# Fitting a nanobody to a LuxR family regulator

This site asks one binder to satisfy two kinds of chemistry. Its helices present charged side chains, which need polar partners or water. Beside them runs a loop rich in proline and alanine, offering small nonpolar surfaces and exposed backbone carbonyls. The target is a Streptomyces LuxR family transcriptional regulator, and the binder is a nanobody.

Target sequence: MPVKIPTRAALTRLTPTETRVAERLVTGMSNAQGARELGMSLNTFTGHLASIGRKFQINSRTGRPARAHAVLASKQVAPPPAPTSVPDFTTAERRLLCALAVHPETPDIARAAGIAPADVRPQIADLVAKANADNETHLIGLGHAWRLLDADPTGSGCVPGATDKVG

Starting nanobody: QVQLVESGGGLVQAGGSLRLSCAASGSVSDILSMGWYRQAPGKQRDFLAVIYISGLASYADSVKGRFTISRDNAKNTAYLQMNSLKVEDTAVYYCAAYTEGSLEFAYWGQGTQVTVSS

In silico complex, binder last:
């Protein structure tokens, strides 16, 4: 099941502590670094990530990119800073970016992106490099800052931001 | 609706310091982060620093160690302390804010000129 985008974000509000944790998540910061900056144990930090996941109805096995996507789609946390110039992503690249944001595992990403499973990880690495991102989670954050990962009006997850329509 | 007004720009000698202010008004309770960008003539607007509502701050590599962003919650104002200024820091400096629930891009200030002379 793809991660649901929070048309109901105002009803599923993060606590102040969860907000501080989510801010570190969406920048791509490691759990260890985030825990250190907040003066909490790694176990406590990851417990807050789990609580955030439950609030957004994210599978507990869902990776950090999908958690970051759900958090950012809720509009409760600002995206990380990004250059104002948006990289010129192809339609295929945008599809893969969206698939990474909503699917936890390589086979689901491959199906959603329309590529062979063996190509998923190399092509995600190419996206990370093209975006000049630190990692996959930071890539999702930049995708939101560039409005490439806006919430789908139907609530199905991810809409590539390639249209002429604005808001 | 959020309005942002920058101040504190001006002329300063290389090696000097300057403090920029960004005062927010309107729906300030919706602000999730405030940040600073700059744009030199003929160049793209570059990210410098951001401060989140939680107090988390992050910096571009080009200014890390020289610039410090801070926020006064009572005044709804973000500050950029710029030390060890270089001629290359000459630009128009812009404040930006992201707000809760917005589907649009961040709100921007009008910009303030900073000129660093050698």
């Amino acid at each position: 099941m793809p991660v649901k985008i929070p048309t109901r974000a105002a009803l599923t509000r993060l606590t102040p502590t969860e907000t501080r944790v989510a801010e570190r998540l969406v920048t791509g910061m490691s759990n260890a670094q985030g825990a250190r900056e907040l003066g909490m144990s790694l176990n406590t930090f990851t417990g807050h990530l789990a609580s955030i996941g439950r609030k957004f109805q994210i599978n507990s096995r869902t990776g950090r990119p999908a958690r970051a996507h759900a958090v950012l789609a809720s509009k409760q946390v600002a995206p990380p800073p990004a250059p104002t110039s948006v990289p010129d992503f192809t339609t295929a690249e945008r599809r893969l970016l969206c698939a990474l944001a909503v699917h936890p595992e390589t086979p689901d990403i491959a199906r959603a992106a329309g590529i062979a499973p063996a190509d998923v990880r190399p092509q995600i690495a190419d996206l990370v490099a093209k975006a000049n991102a630190d990692n996959e989670t930071h890539l999702i954050g930049l995708g939101h800052a560039w409005r490439l990962l806006d919430a789908d009006p139907t609530g199905s997850g991810c809409v590539p931001g390639a249209t002429d329509k604005v808001g | 609706q959020v309005q942002l007004v920058e101040s504190g720009g001006g002329l300063v000698q290389a090696g000097g310091s300057l403090r920029l202010s960004c005062a927010a008004s309107g729906s300030v309770s919706d602000i999730l982060s405030m940040g600073w960008y700059r744009q030199a003539p003929g160049k793209q607007r570059d990210f410098l620093a951001v401060i989140y509502i939680s107090g988390l701050a992050s910096y571009a590599d080009s200014v890390k160690g020289r610039f410090t962003i801070s926020r006064d919650n009572a005044k709804n104002t973000a500050y950029l302390q710029m030390n060890s200024l270089k001629v290359e820091d000459t630009a128009v400096y812009y404040c930006a804010a992201y707000t809760e629930g917005s589907l649009e891009f961040a709100y921007w200030g009008q910009g303030t000129q900073v000129t660093v002379s050698s």

Numbering runs sequentially along each chain, with no antibody scheme. All structures and outcomes here are computed, so even plausible binding effects remain unmeasured. Each candidate carries swaps in the binder and is compared with the parent sequence, the best design so far.

## L32V, Y98D, S102G and L103V

Binder Leu32 rests on target Gln76, Val77 and Ala78, and Tyr98 on target Ala78 and Pro79. In CDR3, Leu103 lies against target Lys75, which Ser102 only grazes.

Predicted affinity is lower, and the starting sequence stays. The candidate has no reliable placement. Trimming several nonpolar contacts probably costs grip, but no single swap can be blamed.

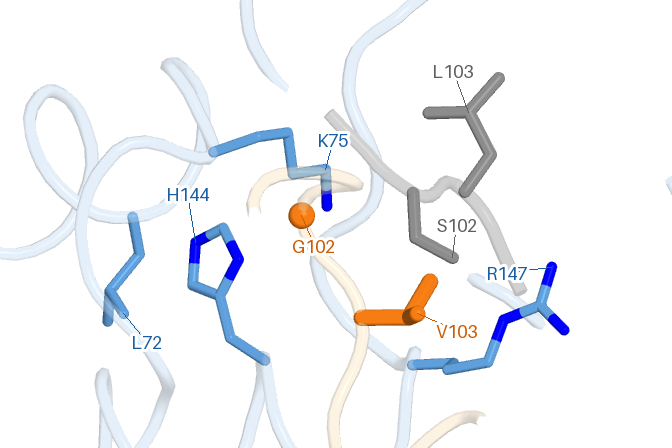
L103V and S102G are overlaid on the parent pose near target Lys75 and Arg147, with old side chains gray, new ones orange and target residues blue. Throughout, dashed lines are the polar contacts of just the one model drawn; the text goes by what most predictions agree on, which may be fewer bonds.

## V50W

Binder Val50, in CDR2, touches Pro81 of the target loop.

Predicted affinity rises sharply, and V50W is carried forward. Trp50 still meets Pro81, while binder Tyr37 gains a hydrogen bond to the backbone of target Ala82, and Tyr52 to that of Ala78 and Pro79. Binder Leu32 loosens its hold. Aromatic faces suit proline rings, so tryptophan may seat the loop better for these neighbors.

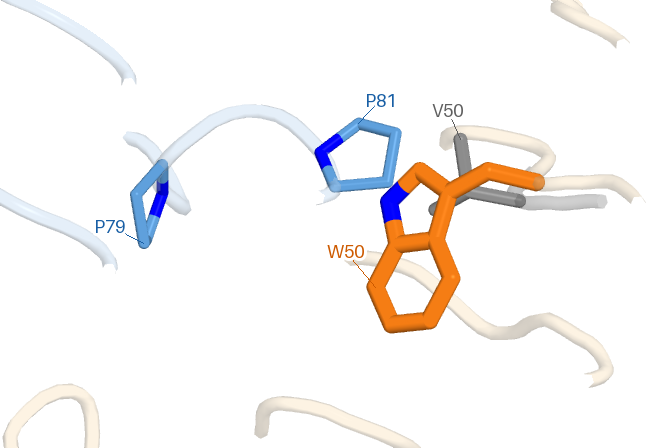
V50W is shown beside target Pro79 and Pro81.

## L32Q, S33K, S54L and L56G

Binder Leu32 and Ser33 now only brush the target loop around Ala78. In CDR2, Ser54 lies against target Arg20 and hydrogen bonds to Glu23 and Arg24, while Leu56 leans on those last two residues.

The modelled interface deteriorates badly, and the swaps are dropped. No dependable pose emerges. Removing both a hydroxyl and a leucine from the helix contact is a plausible cause, though the CDR1 swaps may contribute.

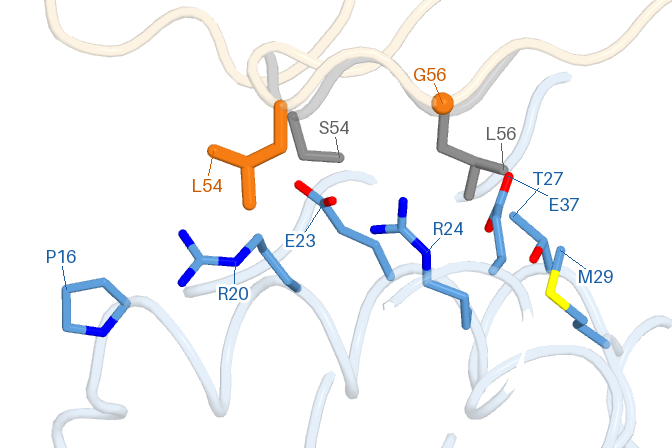
L56G and S54L are overlaid on the parent pose near target Arg20, Glu23 and Arg24.

## F105G

Binder Phe105, in CDR3, has no lasting contact with the target.

Predicted binding is improved, so Gly105 joins the parent sequence. It barely reaches target Arg147, but binder Leu32 settles back onto target Gln76, Val77 and Ala78. The benefit seems indirect: removing the ring may give the binder's loops room to adjust.

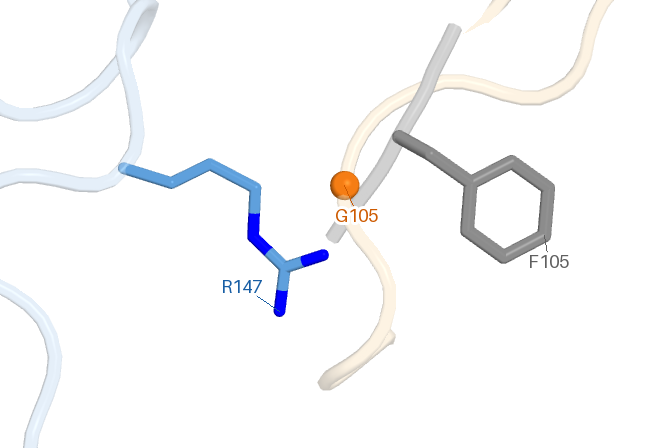
F105G is shown with target Arg147.

## W50V

This swap returns binder Trp50, which covers target Pro81, to valine.

Predicted binding is essentially unchanged, and Trp50 stays. Valine keeps the proline contact, although binder Tyr37 and Arg45 lose hydrogen bonds to the target loop and Tyr52 leaves target Thr27. These losses do not explain the tie. Tryptophan's earlier advantage may depend on context, mattering less once Gly105 is present.

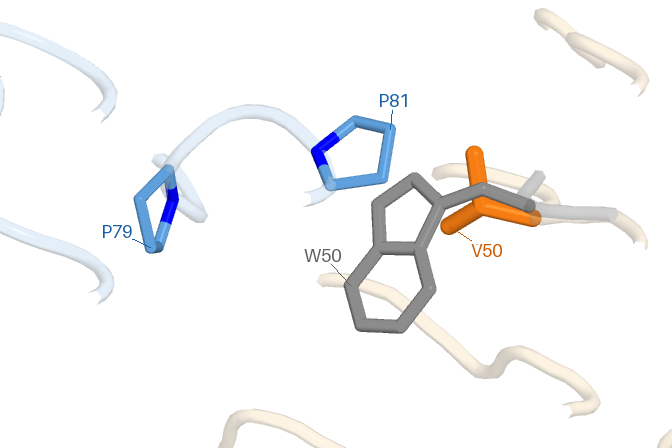
W50V is shown beside target Pro79 and Pro81.

## Y52L

Binder Tyr52, in CDR2, spans the target's helix and loop. It contacts Glu23, Thr27 and Ala78 and hydrogen bonds to the backbone of Ala78 and Pro79.

Predicted affinity falls steeply, and tyrosine is retained. The candidate finds no convincing pose. Leucine offers neither a flat ring nor a hydroxyl, so it probably cannot bridge the two surfaces.

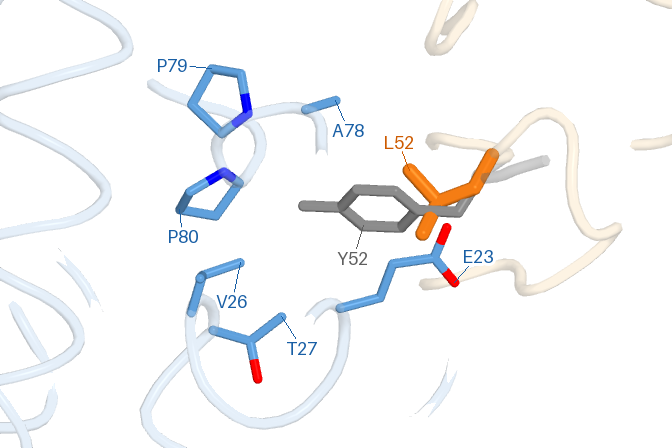
Y52L is shown among target Glu23, Thr27, Ala78 and Pro79.

## Y52H

Histidine, another aromatic residue, replaces the same binder tyrosine between target Thr27 and Ala78.

Predicted affinity is far lower, and Tyr52 remains. Again the placement is uncertain. Histidine can hydrogen bond but is shorter, suggesting that this position needs tyrosine's reach as well as its chemistry.

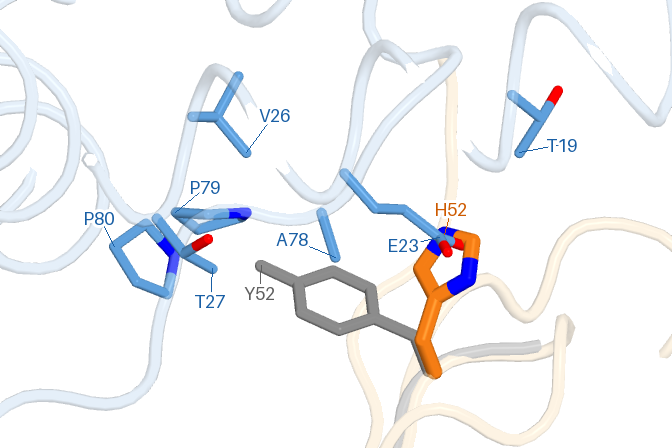
Y52H is overlaid on the parent pose near target Glu23, Thr27, Ala78 and Pro79.

## L56I

Binder Leu56 lies across target Glu23, Arg24 and Met29, and the swap substitutes its isomer.

This is predicted to impair binding severely, so leucine stays. Of those partners Ile56 keeps only Arg24, and binder Tyr52 slips off target Thr27. Isoleucine branches closer to the backbone, which likely spoils the fit despite similar hydrophobicity.

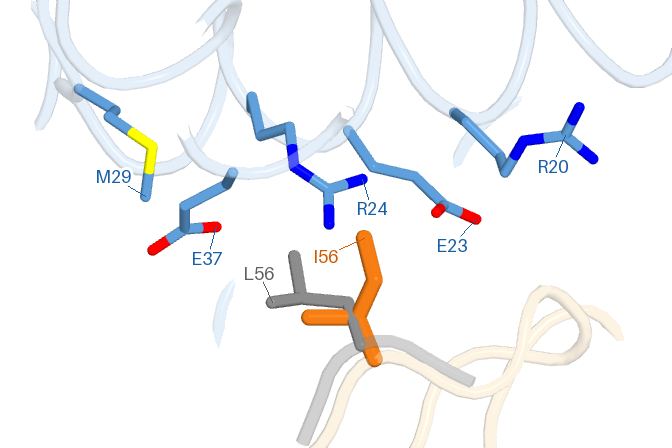
L56I is shown with target Glu23, Arg24 and Met29.

## G105K

Binder Gly105 sits at the fringe of target Arg147.

Predicted binding is reduced, and glycine is kept. Lys105 presses against Arg147, bringing positive charges together. Binder Gly101 and Leu103 lose backbone hydrogen bonds to target Lys75 and Arg147, respectively. Since neutral phenylalanine also fares worse than glycine, bulk may matter alongside repulsion.

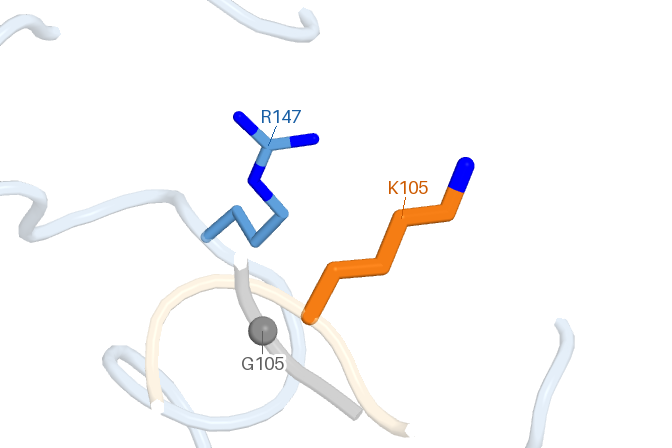
G105K is shown next to target Arg147.

## L103I

Binder Leu103 hydrogen bonds to target Arg147 through its backbone.

Predicted affinity holds about level, and the parent sequence stands. Ile103 makes the same bond. Unlike position 56, this one probably tolerates the isomer because its main contact does not use the side chain.

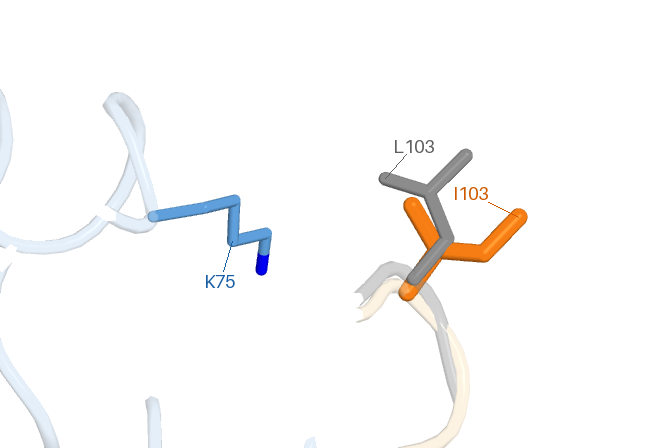
L103I is shown near target Lys75.

## W50V, I53R, E100A and L103I

On the binder, Trp50 covers target Pro81, Ile53 skims target Thr19 and Glu23, Glu100 forms a salt bridge with target Arg13, and Leu103 bonds to target Arg147.

The modelled interface deteriorates, and the candidate is set aside. The pose shifts, Ala100 gives up the salt bridge, Arg53 scarcely reaches Glu23, and framework contacts with target Thr84 are lost. W50V and L103I are each neutral alone, so suspicion falls on I53R, E100A or the combination.

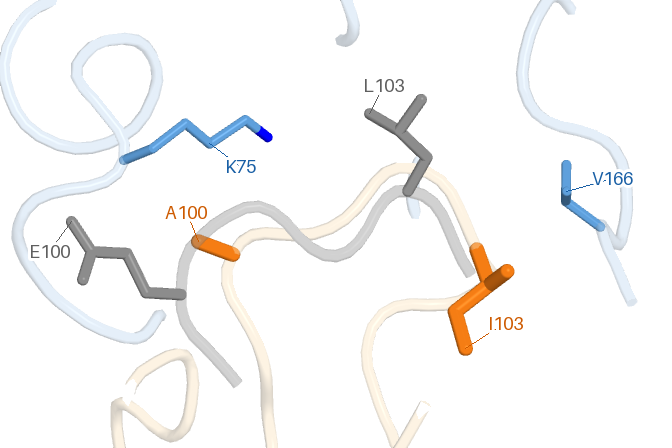
L103I and E100A are shown with target Lys75 and Val166, the parent binder being overlaid on the new pose.

## S58L, T99L, E100L and G101Y

Binder Ser58 grazes target Pro81, and Thr99 grazes target Lys75. Glu100 pairs with target Arg13, while Gly101 forms a backbone hydrogen bond with Lys75.

Predicted affinity is higher, and all four swaps enter the parent sequence. Leu58 rests on Pro81, Leu100 contacts target Arg13 and Gln76, and Leu99 stays peripheral. Tyr101 preserves the Lys75 bond, lies against target Arg8 and Gln76, and adds a backbone hydrogen bond to Arg8. Framework Gln44 also bonds to target Ser85.

Arginine and glutamine have hydrocarbon stems, and covering them may outweigh the lost salt bridge. The credit belongs to the group, since no swap is tested alone.

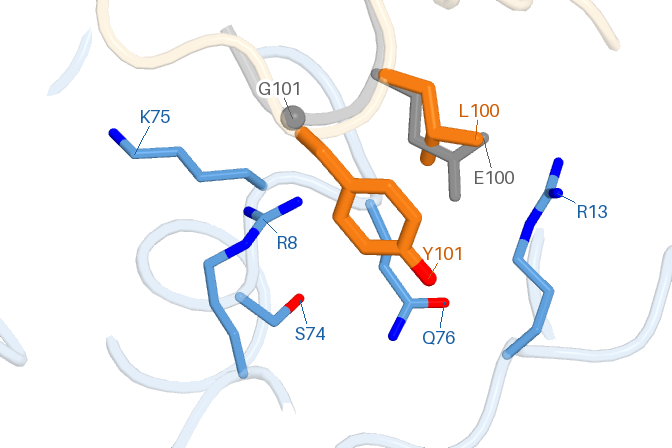
G101Y and E100L are shown among target Arg8, Arg13, Lys75 and Gln76.

## S102V

Binder Ser102 has only glancing contact with target Lys75.

Predicted binding is about the same, so serine stays. Val102 is equally marginal, and its added nonpolar surface apparently finds little to cover.

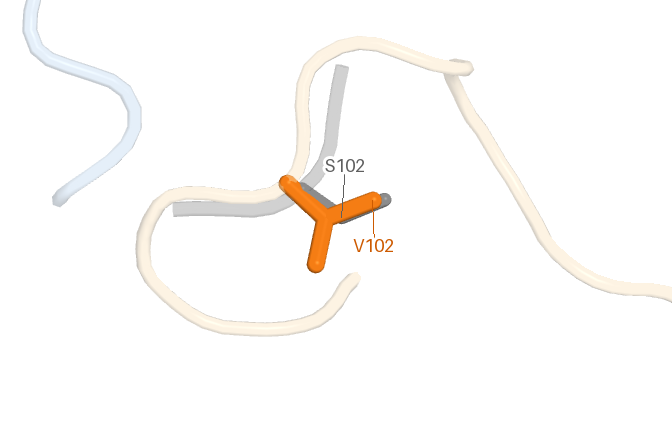
S102V is shown with no target residue close enough to draw.

## Y52V, Y98W, L99W and G105Q

Binder Tyr52 bridges the target's helix and loop, and Tyr98 covers target Ala78 and Pro79. Leu99 and Gly105 lightly touch target Lys75 and Arg147, respectively.

Predicted affinity drops heavily, and the parent sequence is retained. Val52 reaches only target Glu23, Trp98 keeps tyrosine's partners, Trp99 finds no stable contact, and Gln105 remains peripheral. Binder Trp50 gains contacts, but Asp30 loses its salt bridge to target Arg13, and framework hydrogen bonds to the loop disappear. Earlier results make Y52V the leading suspect, although it is not isolated here.

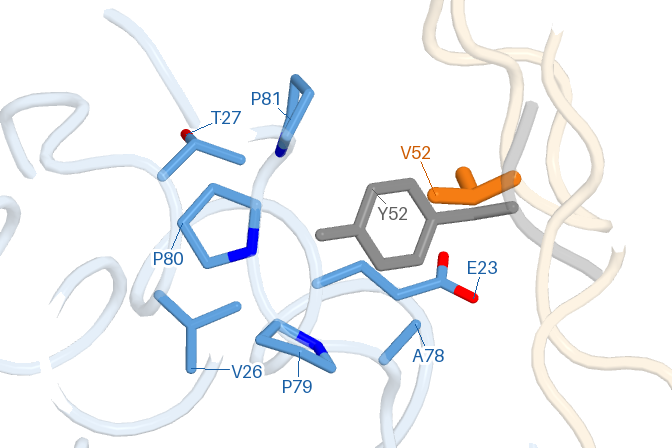
Y52V is shown among target Glu23, Thr27, Ala78 and Pro79.

## Y98F

This swap removes the hydroxyl from binder Tyr98, which lies over target Ala78 and Pro79.

Predicted binding is effectively unchanged, and Tyr98 stays. Phe98 covers the same residues, suggesting that the ring does the work.

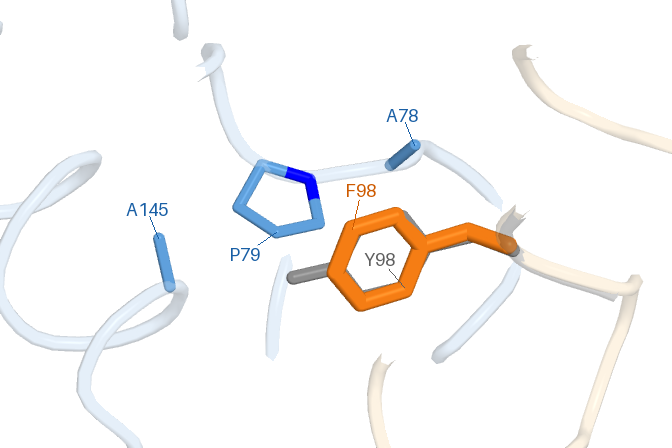
Y98F is shown with target Ala78, Pro79 and Ala145.

## What this target wants

The best design carries V50W, S58L, T99L, E100L, G101Y and F105G. Its predicted affinity is far higher than that of the starting nanobody, and its interface is confidently modelled.

Final nanobody: QVQLVESGGGLVQAGGSLRLSCAASGSVSDILSMGWYRQAPGKQRDFLAWIYISGLALYADSVKGRFTISRDNAKNTAYLQMNSLKVEDTAVYYCAAYLLYSLEGAYWGQGTQVTVSS

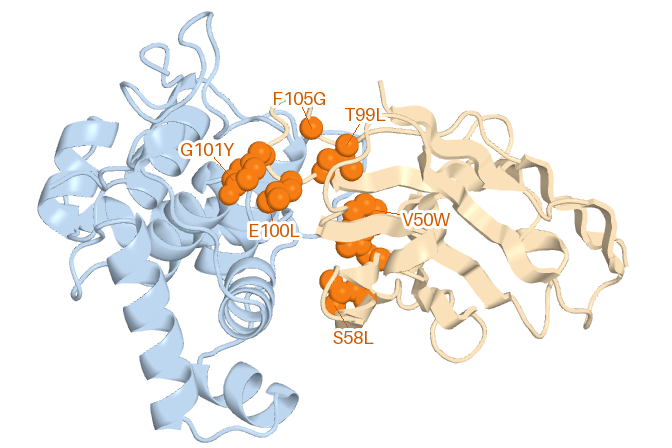
The final complex shows the target in pale blue and the binder in pale orange, with side chains that differ from the start as orange spheres.

The predictions favor a binder that grips the target's helix and proline-rich loop together. Binder Tyr52 links them, and Leu56 supplies the shape that fits target Glu23, Arg24 and Met29, beside the hydrogen-bonding Ser54. Along the loop, the favored design places nonpolar side chains at binder positions 32, 50 and 58 and a ring at 98, with framework hydrogen bonds farther along. Tryptophan suits position 50, though valine can match it in one background.

In CDR3, the predictions favor glycine at 105 and, as part of a group, Leu100 and Tyr101 against the target's arginines and Gln76. Positions 102 and 103 tolerate the modest single swaps tried. The changes to avoid are shortening Tyr52, moving the branch point of Leu56, and placing bulk or positive charge at position 105 beside target Arg147.